# A minibinder for a YbaK/aminoacyl-tRNA synthetase-associated domain

The target was a YbaK/aminoacyl-tRNA synthetase-associated domain-containing protein from unclassified Candidatus Micrarchaeota.

Target sequence: MGEEQFNEIKRVLDSLSVAYEVIEHEAVRTSEEAAAVRGTRLSQGVKAMVIRIKAGGKKVFLVAALPADRRVDLAKLAERLKGELKLARPEEILEVTGCEVGGVPPLGHGLPILFDSSIFAEPEVEFNAGLKTRSIKVSSEGLRKAFESIGAAEFDLASSS

Starting binder: RRRRRRRRAGEEEAMIELLKVLGIPEFFEPVIKSDNISTKEPYLAAMESDLAKVVLVFLKVLFRLRRRRRRRR

A model of the two together, with the target as the first chain:
């Protein structure tokens, strides 16, 4: 559970020659807990919000990646999409990502990815790497390369301050 | 494993339905099913920029799902 996603993240970063550090720590449930165990500012965290889109009687899931100290603004995304948008439920998150809540990474799960450019205001970032006990630290430039290599796209996701 | 294949097949169908709802005309359905991104560029260019970004992301995931299905025995 989550190990396959962790290995996929490493595979992507390795293929791009992007340097990264794996941090093992006690299990975390929230972005605040993750920042504390990592010894980092909350703004350096990249959180992954799993969004459910219901259209034509079908469910589609995507990951919205944004700084951990920002809130996702689903209304911005809903203006473009013609389906019902909700945050995915914990059981849905596990089913579609292979990761538990608190362990969902911004990439490595195979879902569509949208990311907010405010991630790159920090030169180094950290994220949950498939498991609640494992994080990856990487340059924000390196994360952008990873996102671009897998077909993720930049989208205005965060609430205005 | 068979549940994972059904889930992935259902994911492809769901993404195709979403793309139809987002305004890729049904008469261009062969374009949606093609792995060639160049067949989609005229439709992407006609879309509002933010929508085109979302559509492109979903198309790239579709390509990966199709490639994985072709490689599995």
């Amino acid at each position: 559970m989550g190990e396959e996603q962790f290995n996929e993240i490493k595979r992507v970063l390795d293929s791009l020659s992007v340097a990264y550090e794996v941090i093992e720590h006690e299990a975390v449930r929230t972005s605040e807990e993750a920042a504390a165990v990592r010894g980092t500012r909350l703004s350096q965290g990249v959180k992954a919000m799993v969004i459910r889109i219901k259209a034509g009687g079908k469910k589609v899931f995507l990951v919205a990646a944004l700084p951990a100290d920002r809130r996702v603004d689903l209304a911005k995304l809903a203006e473009r999409l013609k389906g019902e948008l909700k945050l995915a439920r914990p059981e849905e998150i596990l089913e579609v990502t292979g990761c538990e809540v608190g362990g969902v990474p911004p990439l490595g799960h195979g879902l569509p990815i949208l990311f907010d450019s405010s991630i790159f205001a920090e030169p180094e970032v950290e994220f949950n790497a498939g498991l609640k006990t494992r994080s990856i630290k990487v340059s924000s430039e390196g994360l952008r390369k990873a996102f671009e290599s897998i077909g993720a796209a930049e989208f205005d996701l965060a609430s205005s301050s | 494993r068979r549940r994972r294949r059904r889930r992935r097949a259902g994911e492809e169908e769901a993404m195709i339905e979403l793309l139809k709802v987002l305004g890729i005309p049904e008469f261009f359905e062969p374009v949606i099913k093609s792995d060639n991104i160049s067949t989609k560029e005229p439709y992407l260019a006609a879309m509002e920029s933010d929508l085109a970004k979302v559509v492109l992301v979903f198309l790239k995931v579709l390509f990966r799902l199709r490639r994985r299905r072709r490689r599995r025995r």

All structures and outcomes here were computed predictions, with no experimental check.

## Helix 1 and the end of helix 4

Put simply, Leu18Lys with Val21Ala was predicted to make the starting binder stick far less tightly. Binder Leu18 had rested against target Ile53 and Val60, and binder Val21 against target Lys82. The variant could not be placed reliably. A charge on that hydrophobic patch was a plausible cause, though the smaller residue at 21 may have contributed.

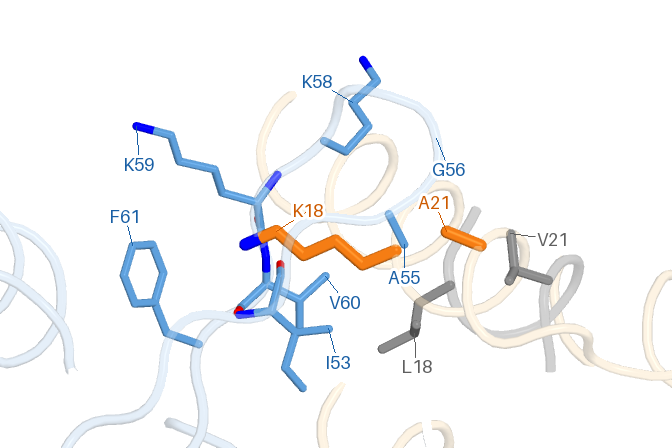
Leu18Lys and Val21Ala laid onto the earlier design's pose near target Ile53 and Val60, with old side chains gray, new ones orange and target residues blue. The close-ups each come from a single predicted structure, whose polar contacts are dashed; the description keeps to bonds found in a majority of the models.

Carrying Ala14Val, the binder was predicted to be weaker than the current lead, still the starting design. Binder Ala14 had only grazed target Lys58, Lys59 and Val60, and with valine the binding position became uncertain. A side chain that branches next to the backbone may have fitted poorly there or strained helix 1.

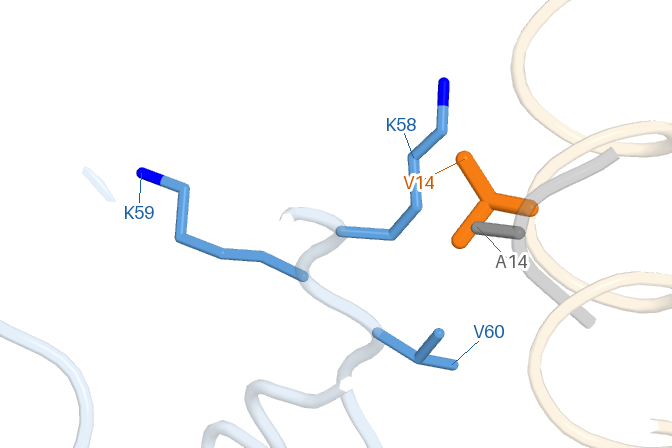
Ala14Val beside target Lys58, Lys59 and Val60.

For Met15Phe with Arg64Trp, the predicted result was a large regression from the current lead. Binder Met15 had touched target Pro112, while binder Arg64 in helix 4 had hydrogen-bonded to the backbone of target Ile150. No dependable complex emerged, and either rigid ring might have been hard to accommodate.

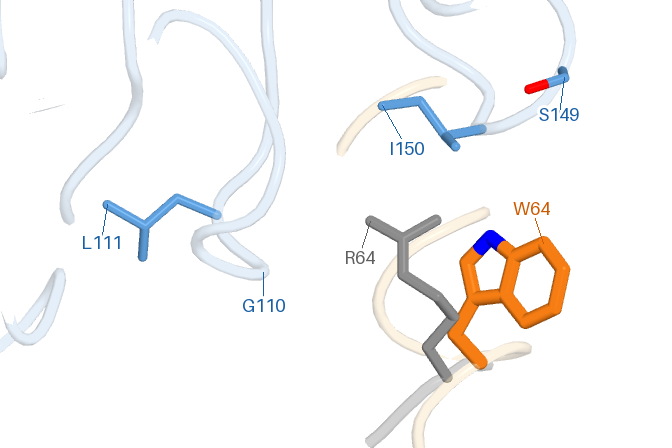
Arg64Trp near target Gly110, Leu111, Ser149 and Ile150.

With Arg68Met present, the binder's hold was expected to stay about the same. Neither side chain at this late helix 4 position kept a consistent contact with the target, so removing the charge apparently cost little. The change was not kept.

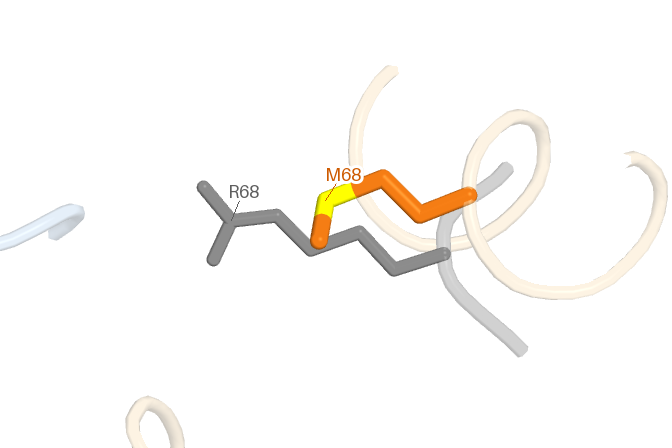
Arg68Met, with no target residue close enough to be drawn.

When it came to Met15Ile with Ile37Val, predicted binding got better. Binder Ile15 only brushed target Val60, whereas methionine had lain against target Pro112. Binder position 37, in a loop, had no lasting target contact either way. Elsewhere, binder Glu17, Leu18 and Val57 gained contacts with target Gly56, Ala55 and Leu114, respectively. The benefit may have come from a subtle reseating of the helices, and both changes went into the current lead.

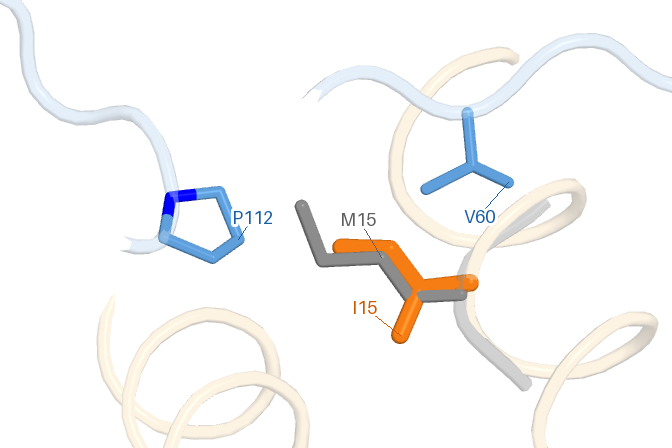
Met15Ile near target Val60 and Pro112.

## Around target Arg80, Leu81 and Lys82

The predicted outcome for Leu22Phe with Leu51His, compared with the current lead, was a large loss. Binder Leu22 in helix 1 had leaned on target Leu81, and binder Leu51 in helix 4 on target Arg80. The variant had no trustworthy placement. Flat rings, one of them polar, may have suited this edge less well than leucines.

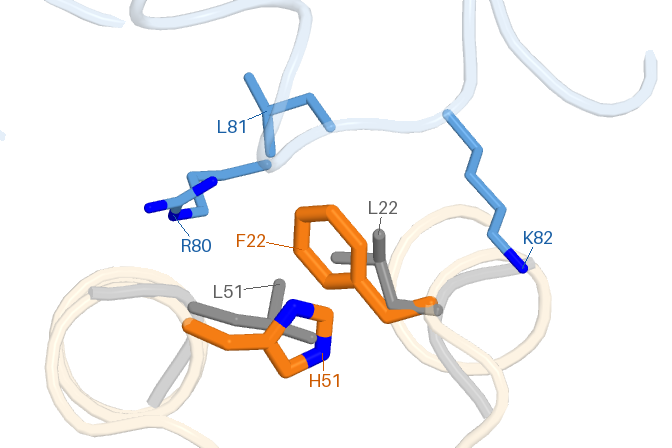
Leu22Phe and Leu51His beside target Arg80, Leu81 and Lys82.

In short, Leu51Ile with Val54Met was predicted to make the binder stick much less tightly. Binder Leu51 had met target Arg80, and binder Val54 had sat against target Leu81 and Phe155. Again no convincing complex formed. Both replacements were hydrophobic, suggesting a problem of shape, from either the shifted branch at 51 or the longer chain at 54.

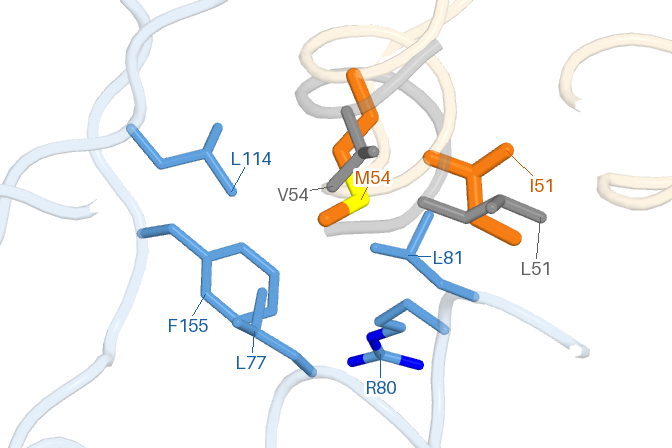
Val54Met and Leu51Ile near target Arg80, Leu81, Leu114 and Phe155.

Carrying Leu18Tyr, the binder was predicted to be stronger than the current lead. Binder Tyr18 kept leucine's contacts with target Ala55 and Val60, reached target Ile53, and hydrogen-bonded to the backbone of target Lys82. Nearby, binder Leu22 switched from target Leu81 to Lys82. Tyrosine probably suited the site because its ring covered hydrophobic side chains while its hydroxyl found a polar partner. The change was carried forward.

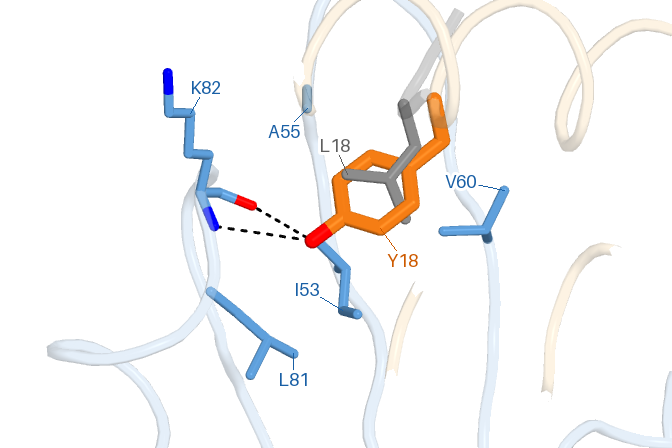
Leu18Tyr among target Ile53, Ala55, Val60 and Lys82.

For Val54Ile, the predicted result was essentially no change from the current lead. Binder Ile54 retained target Leu81 and Phe155 and also reached target Arg80. However, binder Lys53 lost target Phe155, and binder Val61 lost target Leu111. These differences may have cancelled out, and valine stayed.

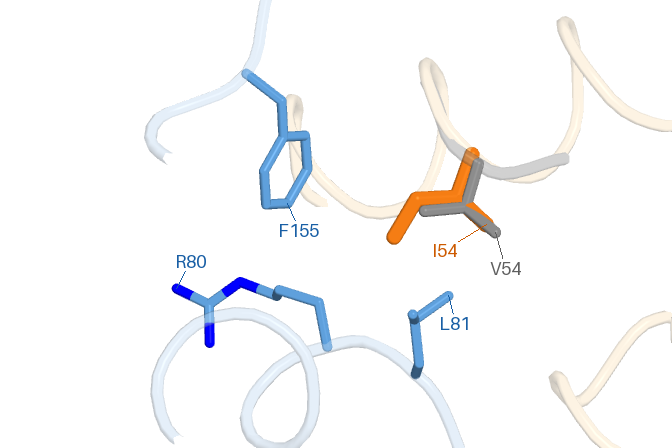
Val54Ile beside target Arg80, Leu81 and Phe155.

## Along helix 1 and its helix 4 neighbours

With Arg4Glu and Glu11Leu present, the binder's hold was expected to tighten. Binder Glu11 had scarcely reached target Leu111, but leucine settled against it, a better chemical match. Binder Arg7 also gained a contact with target Val96 and a hydrogen bond to the backbone of target Glu95.

Binder position 4 went from skimming target Glu95 to touching target Glu4, which brought like charges together. Leucine therefore seemed the likelier source of the gain, although it was not tested alone. Both changes joined the current lead.

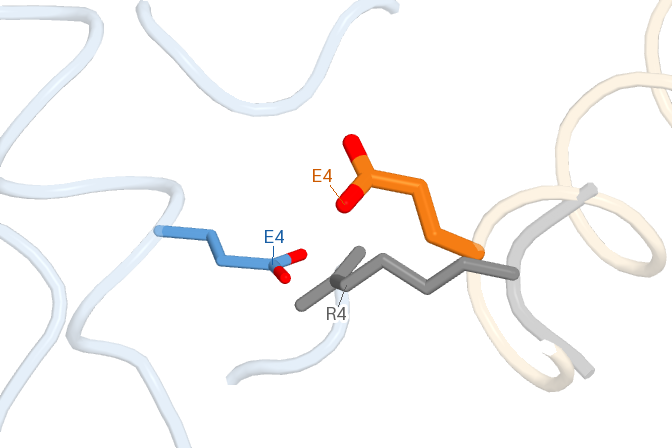
Arg4Glu near target Glu4, with the old binder laid onto the new pose.

As for Leu11Asp with Tyr18Phe, predicted binding got worse. Binder Asp11 lost leucine's contact with target Leu111. Binder Phe18 still touched target Ile53 and Val60, but lost target Ala55 and, lacking a hydroxyl, the hydrogen bond to target Lys82. The binder shifted, and a salt bridge gained between its Glu48 and target Arg80 evidently did not compensate. Either change could have been responsible.

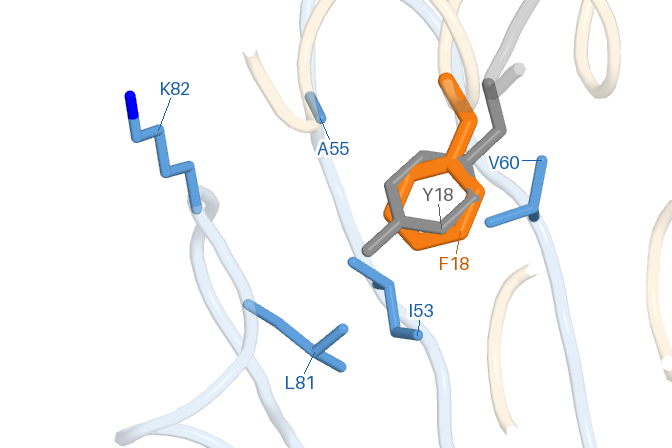
Tyr18Phe near target Ile53, Ala55, Val60 and Lys82.

The predicted outcome for Ala14Pro with Val21Ile, against the current lead, was a wash. Binder Pro14 touched target Val60 as alanine had, and binder Ile21 added target Lys82 to valine's contact with target Ala55. Proline often disrupts helices, and the contacts did not explain why it was tolerated here when valine had not been. Neither change was kept.

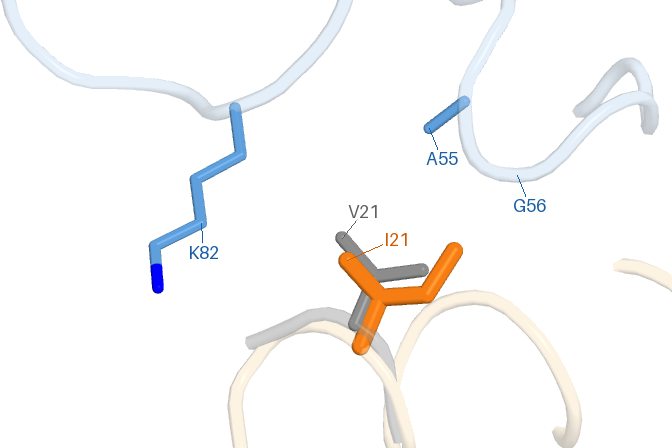
Val21Ile beside target Ala55, Gly56 and Lys82.

Put simply, Leu11Gly with Phe58Trp was predicted to make the binder stick far less tightly. Binder Gly11 had no side chain to offer target Leu111, and glycine tends to destabilize helices. In helix 4, binder Trp58 kept phenylalanine's contacts with target Val60, Leu62 and Pro112 and added target Phe61. Meanwhile, binder Ala14 lost target Val60 and binder Leu22 lost target Lys82. The missing leucine, the larger ring or both may have unseated helix 1.

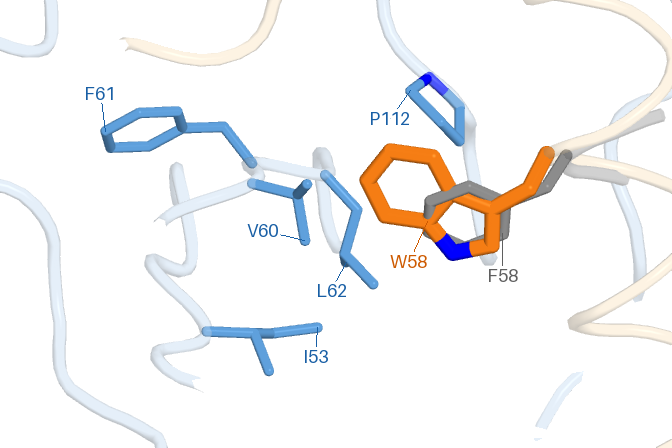
Phe58Trp among target Val60, Phe61, Leu62 and Pro112.

## Helix 4 and the edges of the interface

Carrying Val61Thr and Arg64Tyr, the binder was predicted to be stronger than the current lead. Binder Thr61, similar in shape to valine, stayed against target Pro112. Binder Tyr64 still touched target Ile150 but exchanged arginine's hydrogen bond to that residue's backbone for one to target Glu8.

At the start of helix 1, binder Arg8 gained a salt bridge with target Glu4, and binder Arg7 moved its hydrogen bonding from the backbone of target Glu95 to those of target Val96 and His109. Tyrosine's combination of ring and hydroxyl may have helped again, though the changes were not separated. Both were carried forward.

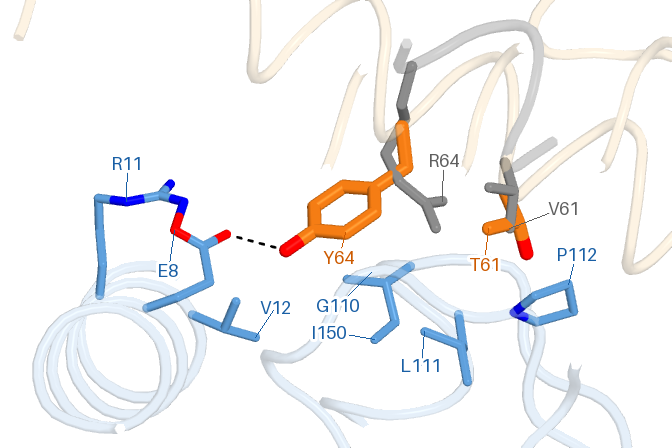
Arg64Tyr and Val61Thr near target Glu8, Pro112 and Ile150.

For Val54Ile in this new background, the predicted result was no real change from the current lead. Binder Ile54 again added target Arg80 to valine's contacts with target Leu81 and Phe155, while binder Val57 lost target Leu114. The extra carbon seemed to fit without helping, and valine remained.

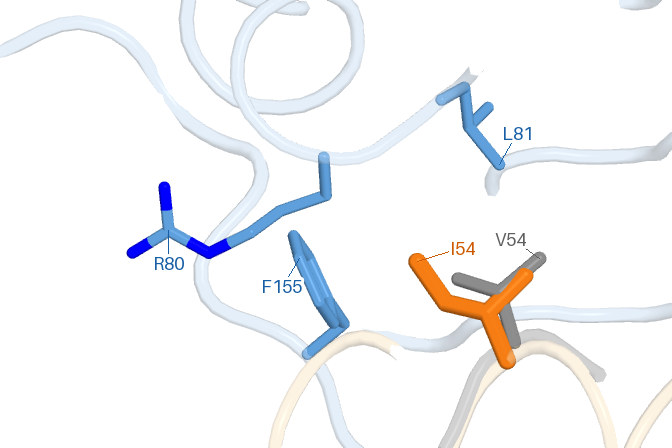
Val54Ile near target Arg80, Leu81 and Phe155.

With Arg8Ile and Gly10Arg present, the binder's hold was expected to remain about level. Binder position 8 gave up its salt bridge with target Glu4 for a glancing contact with target His109, and binder position 10 stayed unengaged. A salt bridge between binder Arg68 and target Glu8 also disappeared. These peripheral charge pairs may have contributed little. The changes were set aside.

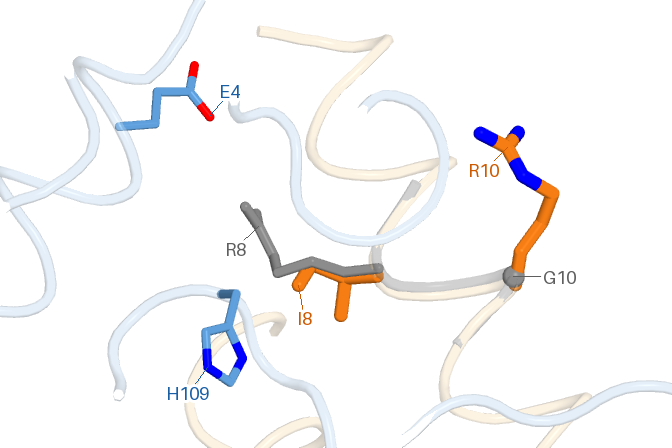
Arg8Ile and Gly10Arg near target Glu4 and His109.

When it came to Leu44Ile with Val54Ile, predicted binding stayed roughly where it was. Binder position 44, in helix 3, made no persistent target contact with either residue, and binder Ile54 met target Leu81 and Phe155 just as valine had. With little altered at the interface, the current lead stood.

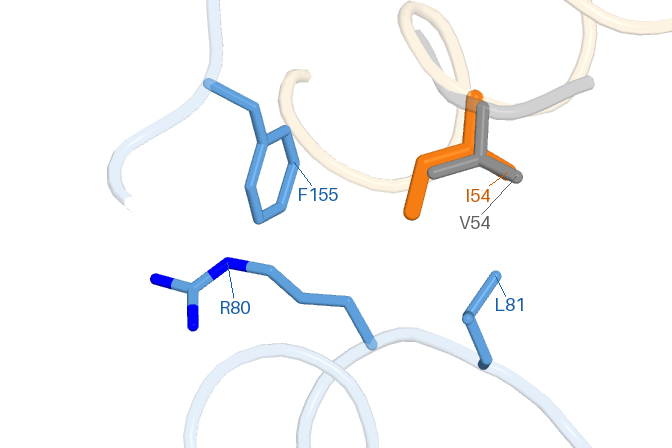
Val54Ile alongside target Arg80, Leu81 and Phe155.

## What this target wants from a binder

The best design carried Arg4Glu, Glu11Leu, Met15Ile, Leu18Tyr, Ile37Val, Val61Thr and Arg64Tyr. It was predicted to bind far better than the starting design, with a confidently modelled interface.

Final binder: RRRERRRRAGLEEAIIEYLKVLGIPEFFEPVIKSDNVSTKEPYLAAMESDLAKVVLVFLKTLFYLRRRRRRRR

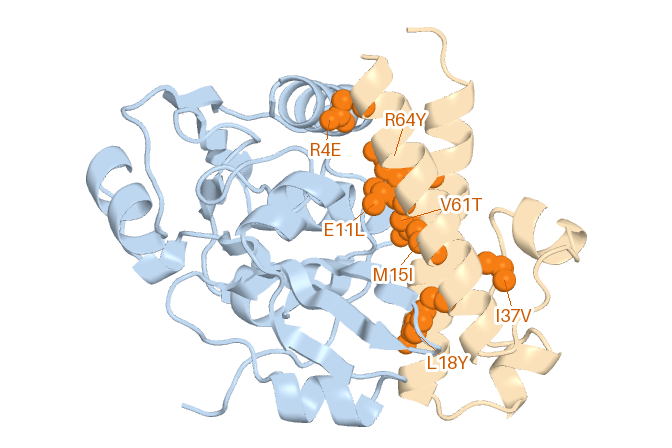
The whole final complex, with the target pale blue, the binder pale orange and side chains that differ from the start as orange spheres.

The predictions favored a largely hydrophobic face built from helices 1 and 4. In helix 1, that meant leucine at 11 against target Val96, Gly110 and Leu111, alanine at 14 against target Val60, and isoleucine at 15 against target Pro112. The clearest single gain was tyrosine at 18, covering target Ile53, Ala55 and Val60 and hydrogen-bonding to the Lys82 backbone.

In helix 4, the favored design had valine at 54 against target Leu81 and Phe155, with isoleucine serving equally. Binder Val57, Phe58 and Thr61 gathered around target Pro112, and binder Tyr64 linked target Ile150 and Glu8. Around this core, binder Arg7 hydrogen-bonded to the target backbone, and binder Glu17 and Asp50 paired with target Lys58 and Arg80, although those binder positions were never varied.

The predictions argued against valine at binder position 14. More tentatively, since each came with a second change, they disfavored aspartate or glycine at 11, lysine or phenylalanine at 18, phenylalanine at 15 or 22, histidine or isoleucine at 51, methionine at 54, and tryptophan at 58 or 64. Overall, they favored well-fitted hydrophobic side chains, with tyrosine where a polar partner lay within reach, over added bulk alone.